Biochemist: The target is 5-hydroxyisourate hydrolase from Bdellovibrionota: MISTHILDTSCGQPAANVSVHLEKRVDGDWKTLAKELTNTDGRIAFDCPYEAGAYRLLFAVEDYFKTKKVESFFLITPVVFNITDTKRKYHVPLLVNPYGYSTYRGS

The starting minibinder is: SERQPRNFYAMNQDFINDLRERAKEDGDLDESDERIGRKLRRRARRHYRRYRRRYPDDEVDFDEAWEKSEPFFVEFFRDMRRLAHQ

Co-folded model of the target and the binder:
């Protein structure tokens, strides 16, 4: 299972209703596996089978800040990572503000 | 870089940095979420009070904001602790 949790650090709140695309690299191209919105806790859990390979999460941060009427710099923020151990969960949180973001591999 | 959004932005950056540093110092990987949450709340309130002195017109309700963000920060702190002490 791949999951994320988004915190808007400009206001200290979970970022709800953020569109996030999960994609897998297949034969040199990106294939969409899922597209979901974060819930009121700023969370998504993607119900995807484990396969080894390269994945990415695309966070639609511009649209999120536009709904808050806040100017921001990034349009989308891609996070690209590799999965080799198919027996574990992968949690990839996002800390985002209008002019910066960070991520890490959680537990 | 020094632009300060309203609300918690400046406090959240300083607080996040503080938590990263505290996680390096304390490797109690078995500490409960409840105990972690109480410790982080006290630290967050100190940062909030500093922020309020600088921006006295900010109307953010600390207790409500903390309640909504606590699960994220507890999870974050636990992860930072694991990364520092594995």
């Amino acid at each position: 299972m791949i999951s994320t949790h988004i915190l808007d650090t400009s206001c200290g709140q979970p970022a709800a209703n953020v569109s996030v695309h999960l994609e897998k690299r297949v034969d040199g191209d990106w294939k969409t596996l899922a597209k979901e919105l974060t819930n009121t806790d700023g969370r998504i859990a993607f119900d995807c089978p484990y396969e080894a390979g390269a994945y990415r999460l695309l966070f639609a941060v511009e649209d999120y800040f536009k709904t808050k009427k806040v100017e921001s710099f990034f349009l989308i923020t891609p996070v690209v990572f590799n999965i080799t151990d198919t027996k574990r969960k992968y949690h990839v949180p996002l800390l985002v503000n209008p002019y910066g973001y960070s991520t890490y591999r959680g537990s | 870089s020094e632009r300060q959004p309203r609300n918690f932005y400046a406090m959240n950056q300083d607080f996040i940095n503080d938590l990263r540093e505290r996680a390096k110092e304390d490797g109690d990987l078995d500490e409960s979420d409840e105990r972690i949450g109480r410790k982080l709340r006290r630290r967050a309130r100190r940062h909030y009070r500093r922020y309020r002195r600088r921006y006295p017109d900010d109307e953010v309700d600390f207790d409500e904001a903390w309640e909504k963000s606590e699960p994220f920060f507890v999870e974050f702190f636990r992860d930072m602790r694991r990364l520092a002490h594995q």

Where do they meet?

Structural biologist: Binder helix 1 lies against target T9, C11, G12 and N97. Helix 3 covers target strand residues including H5, L7 and L95, and reaches the loop carrying Y104 and S107. All structures and binding outcomes here are computed, not measured.

Biochemist: Binder A65, in helix 3, grazes target G12 and Q13. Does A65T make the binder less sticky?

Structural biologist: No, it is predicted to be about equally sticky. Threonine rests against target G12 without a clear benefit, so the parent, our best design so far, is unchanged.

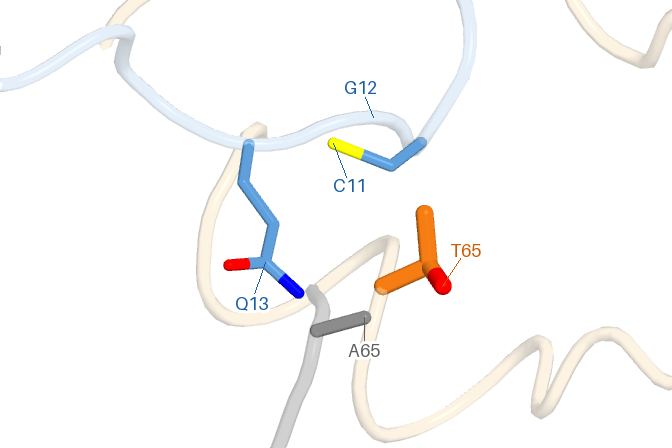
A65T beside target C11, G12 and Q13, with the old side chain gray, the new one orange and target residues blue. The close-ups each come from a single predicted structure, whose polar contacts are dashed; the text follows the consensus of the predictions, so the two can differ.

Biochemist: Binder P5, in helix 1, has no consistent target contact. What does P5R do to affinity?

Structural biologist: It raises predicted affinity, and this variant becomes the parent. Arginine lies against target V70, probably because its long side chain spans a gap that proline cannot.

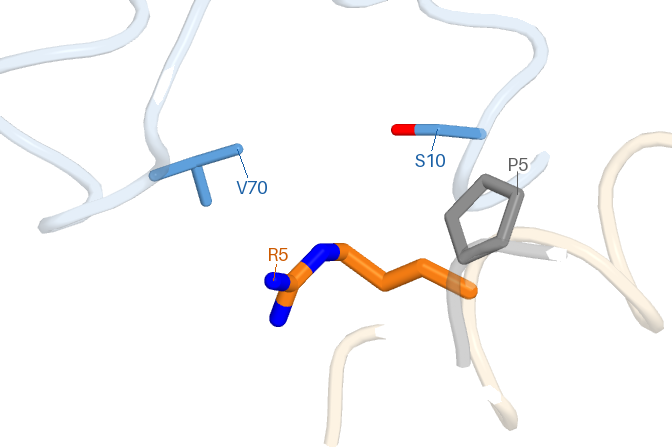
P5R with target S10 and V70.

Biochemist: Binder F72, in helix 3, nestles among target H5, I6, L7, P93 and L95. Would you expect F72W to destabilise the complex?

Structural biologist: Yes, the modelled complex is less stable. No reliable binding arrangement emerges, but tryptophan may be too bulky for this largely hydrophobic patch.

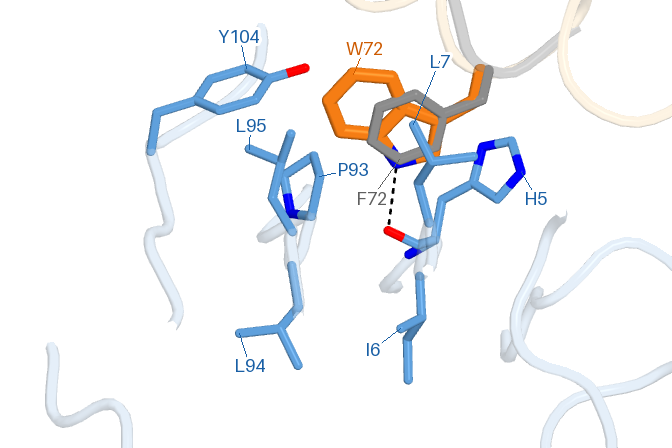
F72W with target H5, L7, P93, L95 and Y104.

Biochemist: At that same patch, does F72S bind more poorly than the parent, as my colleague thinks?

Structural biologist: Yes, far more poorly in the prediction, and the binder's placement is uncertain. Small, polar serine presumably cannot replace the ring's hydrophobic packing.

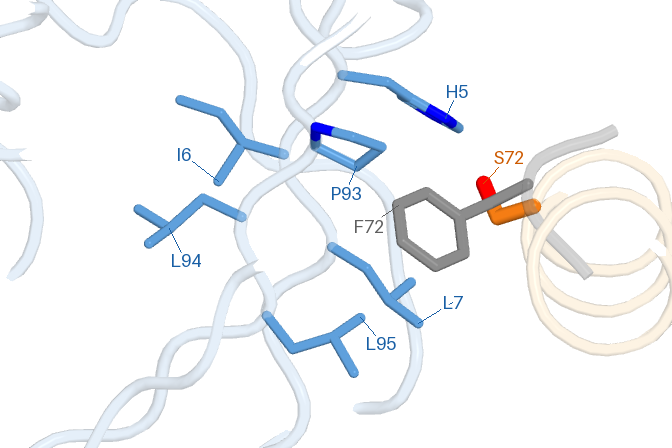
F72S with target H5, I6, L7, P93 and L95.

Biochemist: Binder P71, in helix 3, brushes target H5 and R43. Good or bad for binding: P71K?

Structural biologist: Bad, as modelled. Lysine only skims target H5, D41 and R43, while binder E75 loses a hydrogen bond to target H91. The added positive charge may disturb that polar neighbourhood.

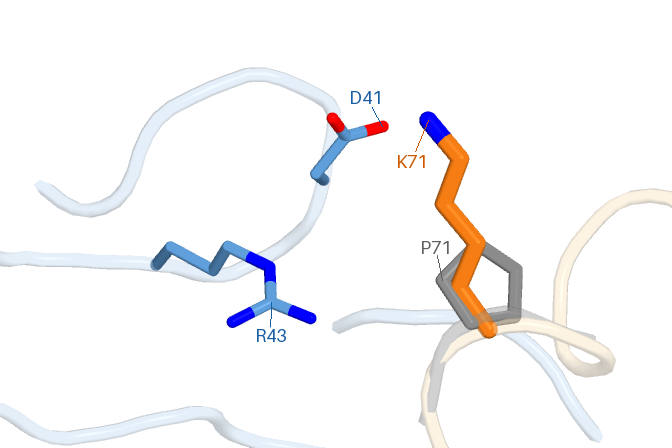
P71K with target D41 and R43.

Biochemist: Binder M80, in helix 3, leans on target Y104. Is the M80L variant less sticky?

Structural biologist: Yes, it is predicted to be less sticky. Leucine keeps no consistent target contact, perhaps because its shorter, branched side chain cannot reach the ring as flexible methionine does.

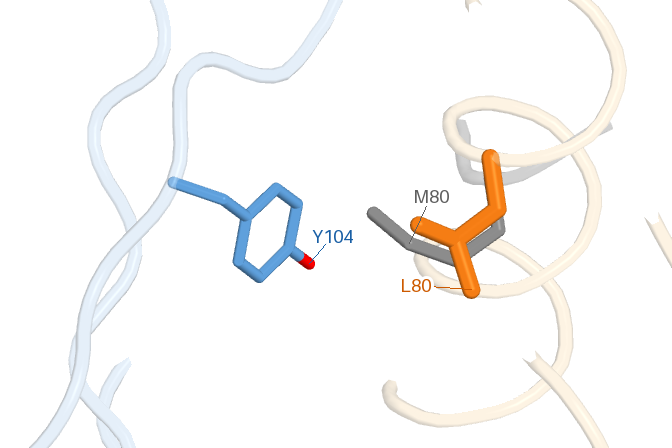
M80L with target Y104.

Biochemist: In the parent, Y9 of helix 1 touches target T9 and N97. What does Y9Q do to affinity?

Structural biologist: Computed affinity rises, and the edit is kept. Glutamine retains both contacts, hydrogen-bonds to target T9 and touches target S10. Binder R5 also gains target S10, and binder I16 meets target L95. The slimmer polar side chain may help the helix settle.

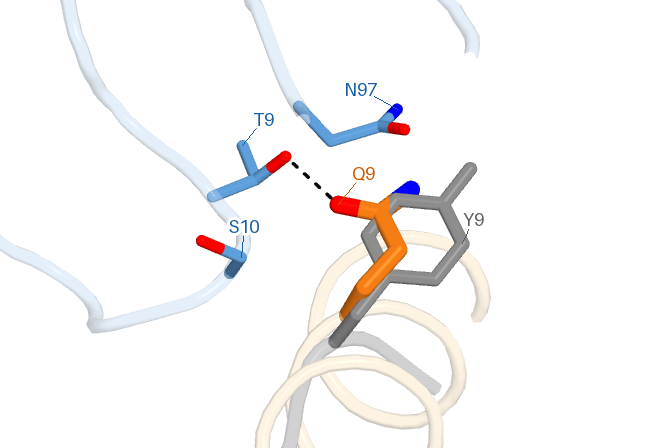
Y9Q with target T9, S10 and N97.

Biochemist: Binder R5 now contacts target S10 and V70. Would R5Q destabilise the complex?

Structural biologist: Yes, that is the prediction. Glutamine keeps target V70 but loses S10, suggesting that arginine's extra reach matters.

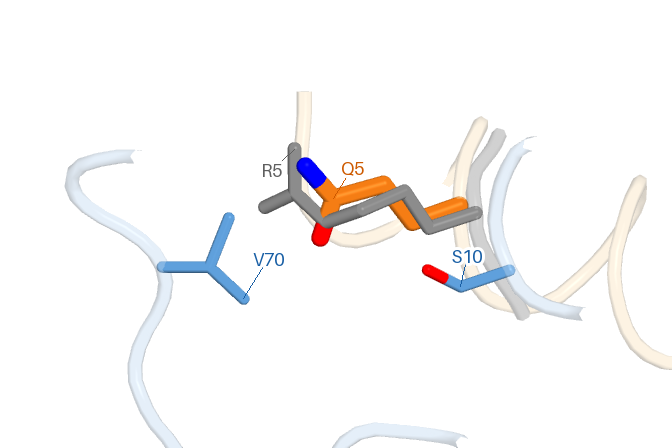
R5Q with target S10 and V70.

Biochemist: Binder F72 still occupies the patch around target L7 and L95. Is my colleague right to suspect weaker binding with F72L?

Structural biologist: Yes, predicted binding is much weaker, with no dependable placement. Leucine is hydrophobic too, so the ring's size and flat shape probably count.

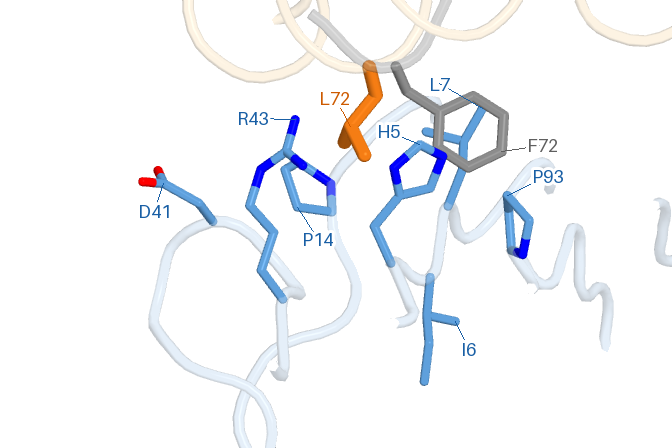
F72L with target H5, L7, P14, R43 and P93.

Biochemist: Binder N12, in helix 1, hydrogen-bonds to the backbone of target T9. Is N12Q good or bad?

Structural biologist: Good for predicted binding, so it joins the parent. Glutamine trades that bond for packing against target T9, and binder F8 gains contact with target S10 and G12. Better packing may outweigh the lost bond.

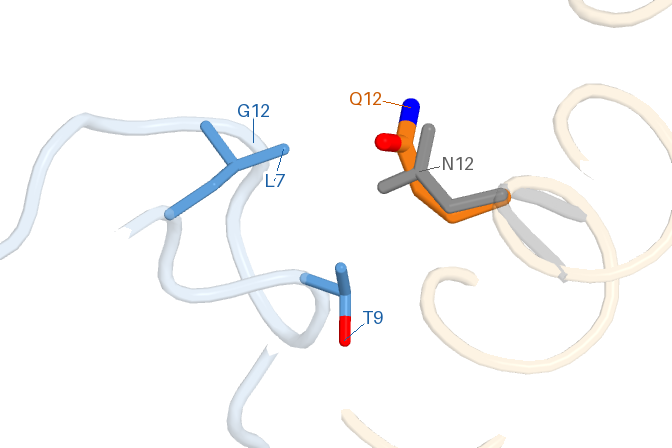
N12Q with target L7, T9 and G12.

Biochemist: With F72H, replacing the ring that touches target H5, I6, L7, P93 and L95, does the binder become less sticky?

Structural biologist: Yes, far less sticky by prediction, and how it docks is unclear. Histidine is aromatic, but probably too small and polar here.

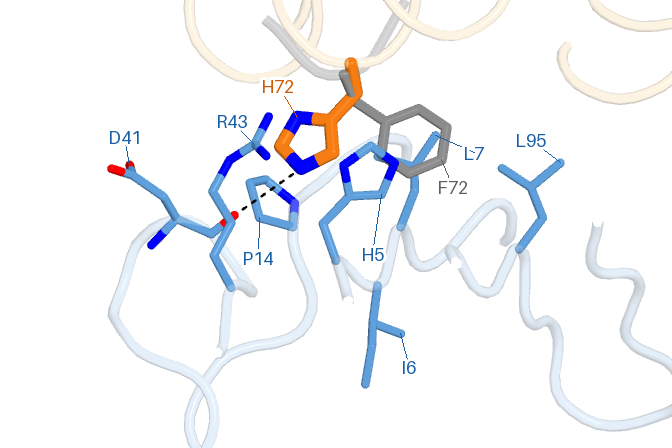
F72H with target H5, I6, L7, R43 and L95.

Biochemist: Binder E64, in helix 3, just grazes target Q13. What does E64Y do to affinity?

Structural biologist: Nothing meaningful; predicted affinity holds steady and the parent stays. Tyrosine also only grazes target Q13, suggesting a peripheral position.

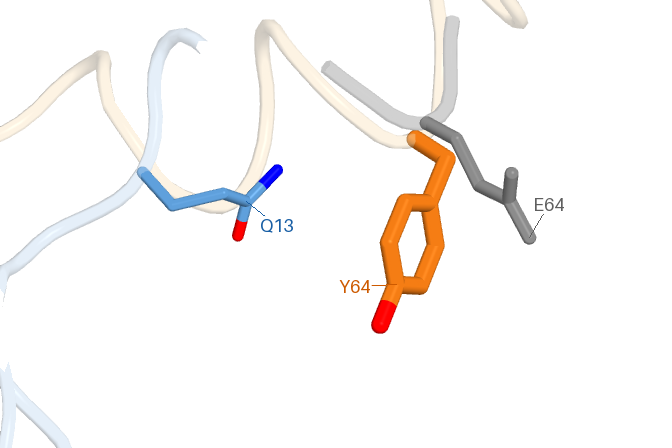
E64Y with target Q13.

Biochemist: Binder Q9 hydrogen-bonds to target T9 and sits against it and N97. Would you expect Q9S to destabilise the complex?

Structural biologist: Yes, lower stability is expected. Serine keeps target N97 but loses T9, probably because it is too short. A new contact between binder R6 and target Y99 apparently does not compensate.

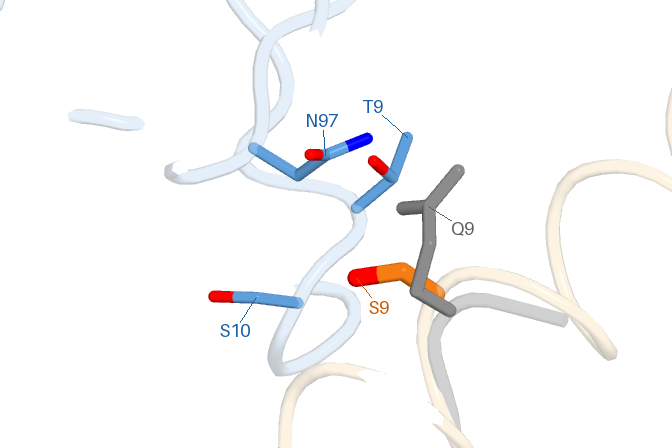
Q9S with target T9, S10 and N97.

Biochemist: Binder A65 still brushes target G12 and Q13. On the current parent, does A65T weaken binding, as my colleague thinks?

Structural biologist: No, it is predicted to bind more strongly and is carried forward. Threonine meets target G12 just as before, so its contacts don't explain the different outcome. The intervening helix 1 edits may have changed its context.

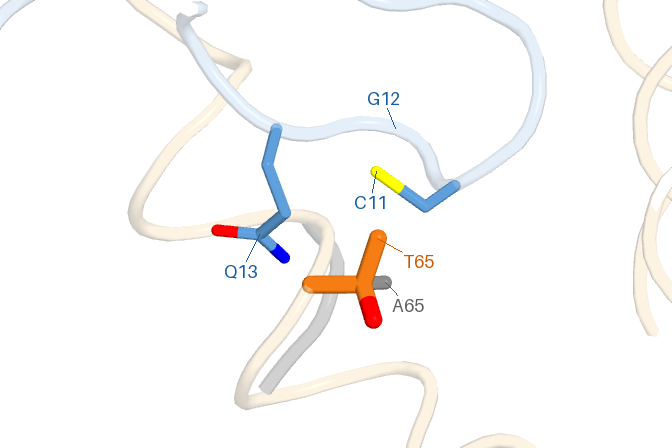
A65T with target C11, G12 and Q13.

Biochemist: Back to binder F72, seated by target L7, P93 and L95. Good or bad: F72N?

Structural biologist: Very bad for modelled binding. There is no trustworthy arrangement to inspect, but a small polar amide seems a poor match for those nonpolar side chains.

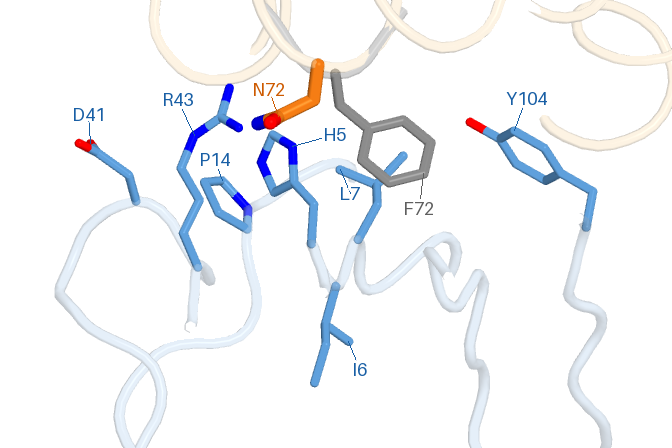
F72N, laid onto the earlier design's pose, with target H5, I6, L7, R43 and Y104.

Biochemist: And F72Y, which adds a hydroxyl to the ring on that same patch: is it less sticky?

Structural biologist: Yes, the prediction is much less sticky. Yet tyrosine keeps phenylalanine's contacts and hydrogen-bonds to the backbone of target L94, while binder I16 gains target L95. The contacts don't explain the drop; burying the hydroxyl may cost more than its bond repays.

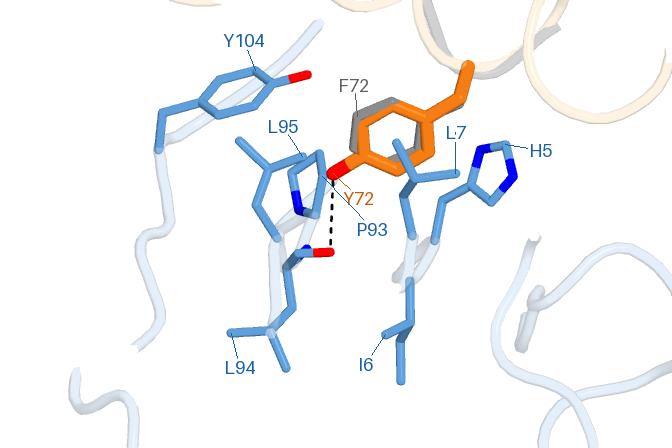
F72Y with target H5, L7, P93, L94 and L95.

Biochemist: Binder F73, in helix 3, rests on target L7. What does F73W do to affinity?

Structural biologist: It raises computed affinity, and the edit stays. Tryptophan still contacts target L7. Its broader ring may cover that leucine better, though no new partner accounts for the gain.

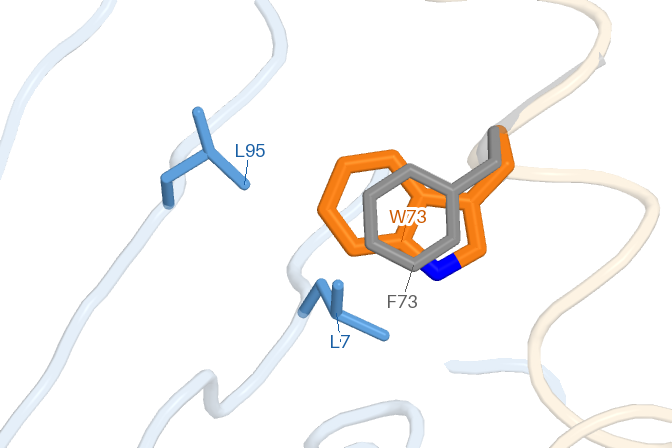
F73W with target L7 and L95.

Biochemist: Which design comes out best overall?

Structural biologist: The one carrying P5R, Y9Q, N12Q, A65T and F73W. It is predicted to bind far better than the start, with a confidently modelled interface: SERQRRNFQAMQQDFINDLRERAKEDGDLDESDERIGRKLRRRARRHYRRYRRRYPDDEVDFDETWEKSEPFWVEFFRDMRRLAHQ

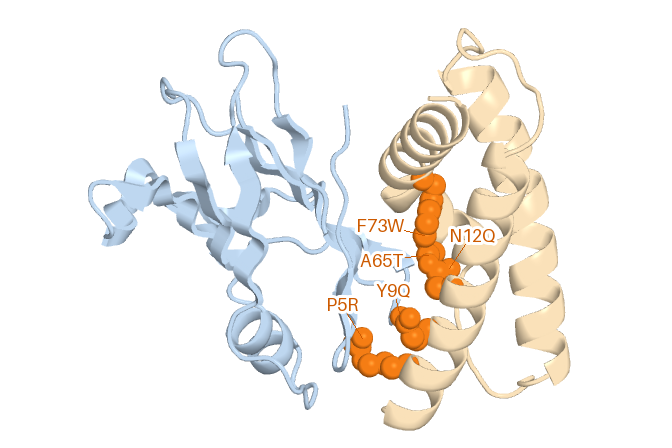
The final complex, with the target pale blue, the binder pale orange and side chains that differ from the start as orange spheres.

Biochemist: So what does this target want from a binder?

Structural biologist: The predictions favor phenylalanine at binder position 72, on the patch formed by target H5, I6, L7, P93 and L95. Beside it, they favor tryptophan at 73 against target L7, methionine at 80 against target Y104 and, in the later background, threonine at 65 against target G12. Helix 1 does best with long polar side chains: arginine at 5 for target S10 and V70, and glutamines at 9 and 12 for target T9.

Other contacts appear in the model but are untested by edits. Binder F8 covers target S10 through G12, and binder F76 meets target L95 and Y104. Binder E75 forms a salt bridge with target R43 and a hydrogen bond with target H5, while binder D79 and R82 hydrogen-bond to target S107.

In the binder, the predictions argue against glutamine at 5, serine at 9, lysine at 71 and leucine at 80. Above all, they favor leaving F72 alone: every replacement tried, whether larger, smaller or more polar, lowers predicted binding.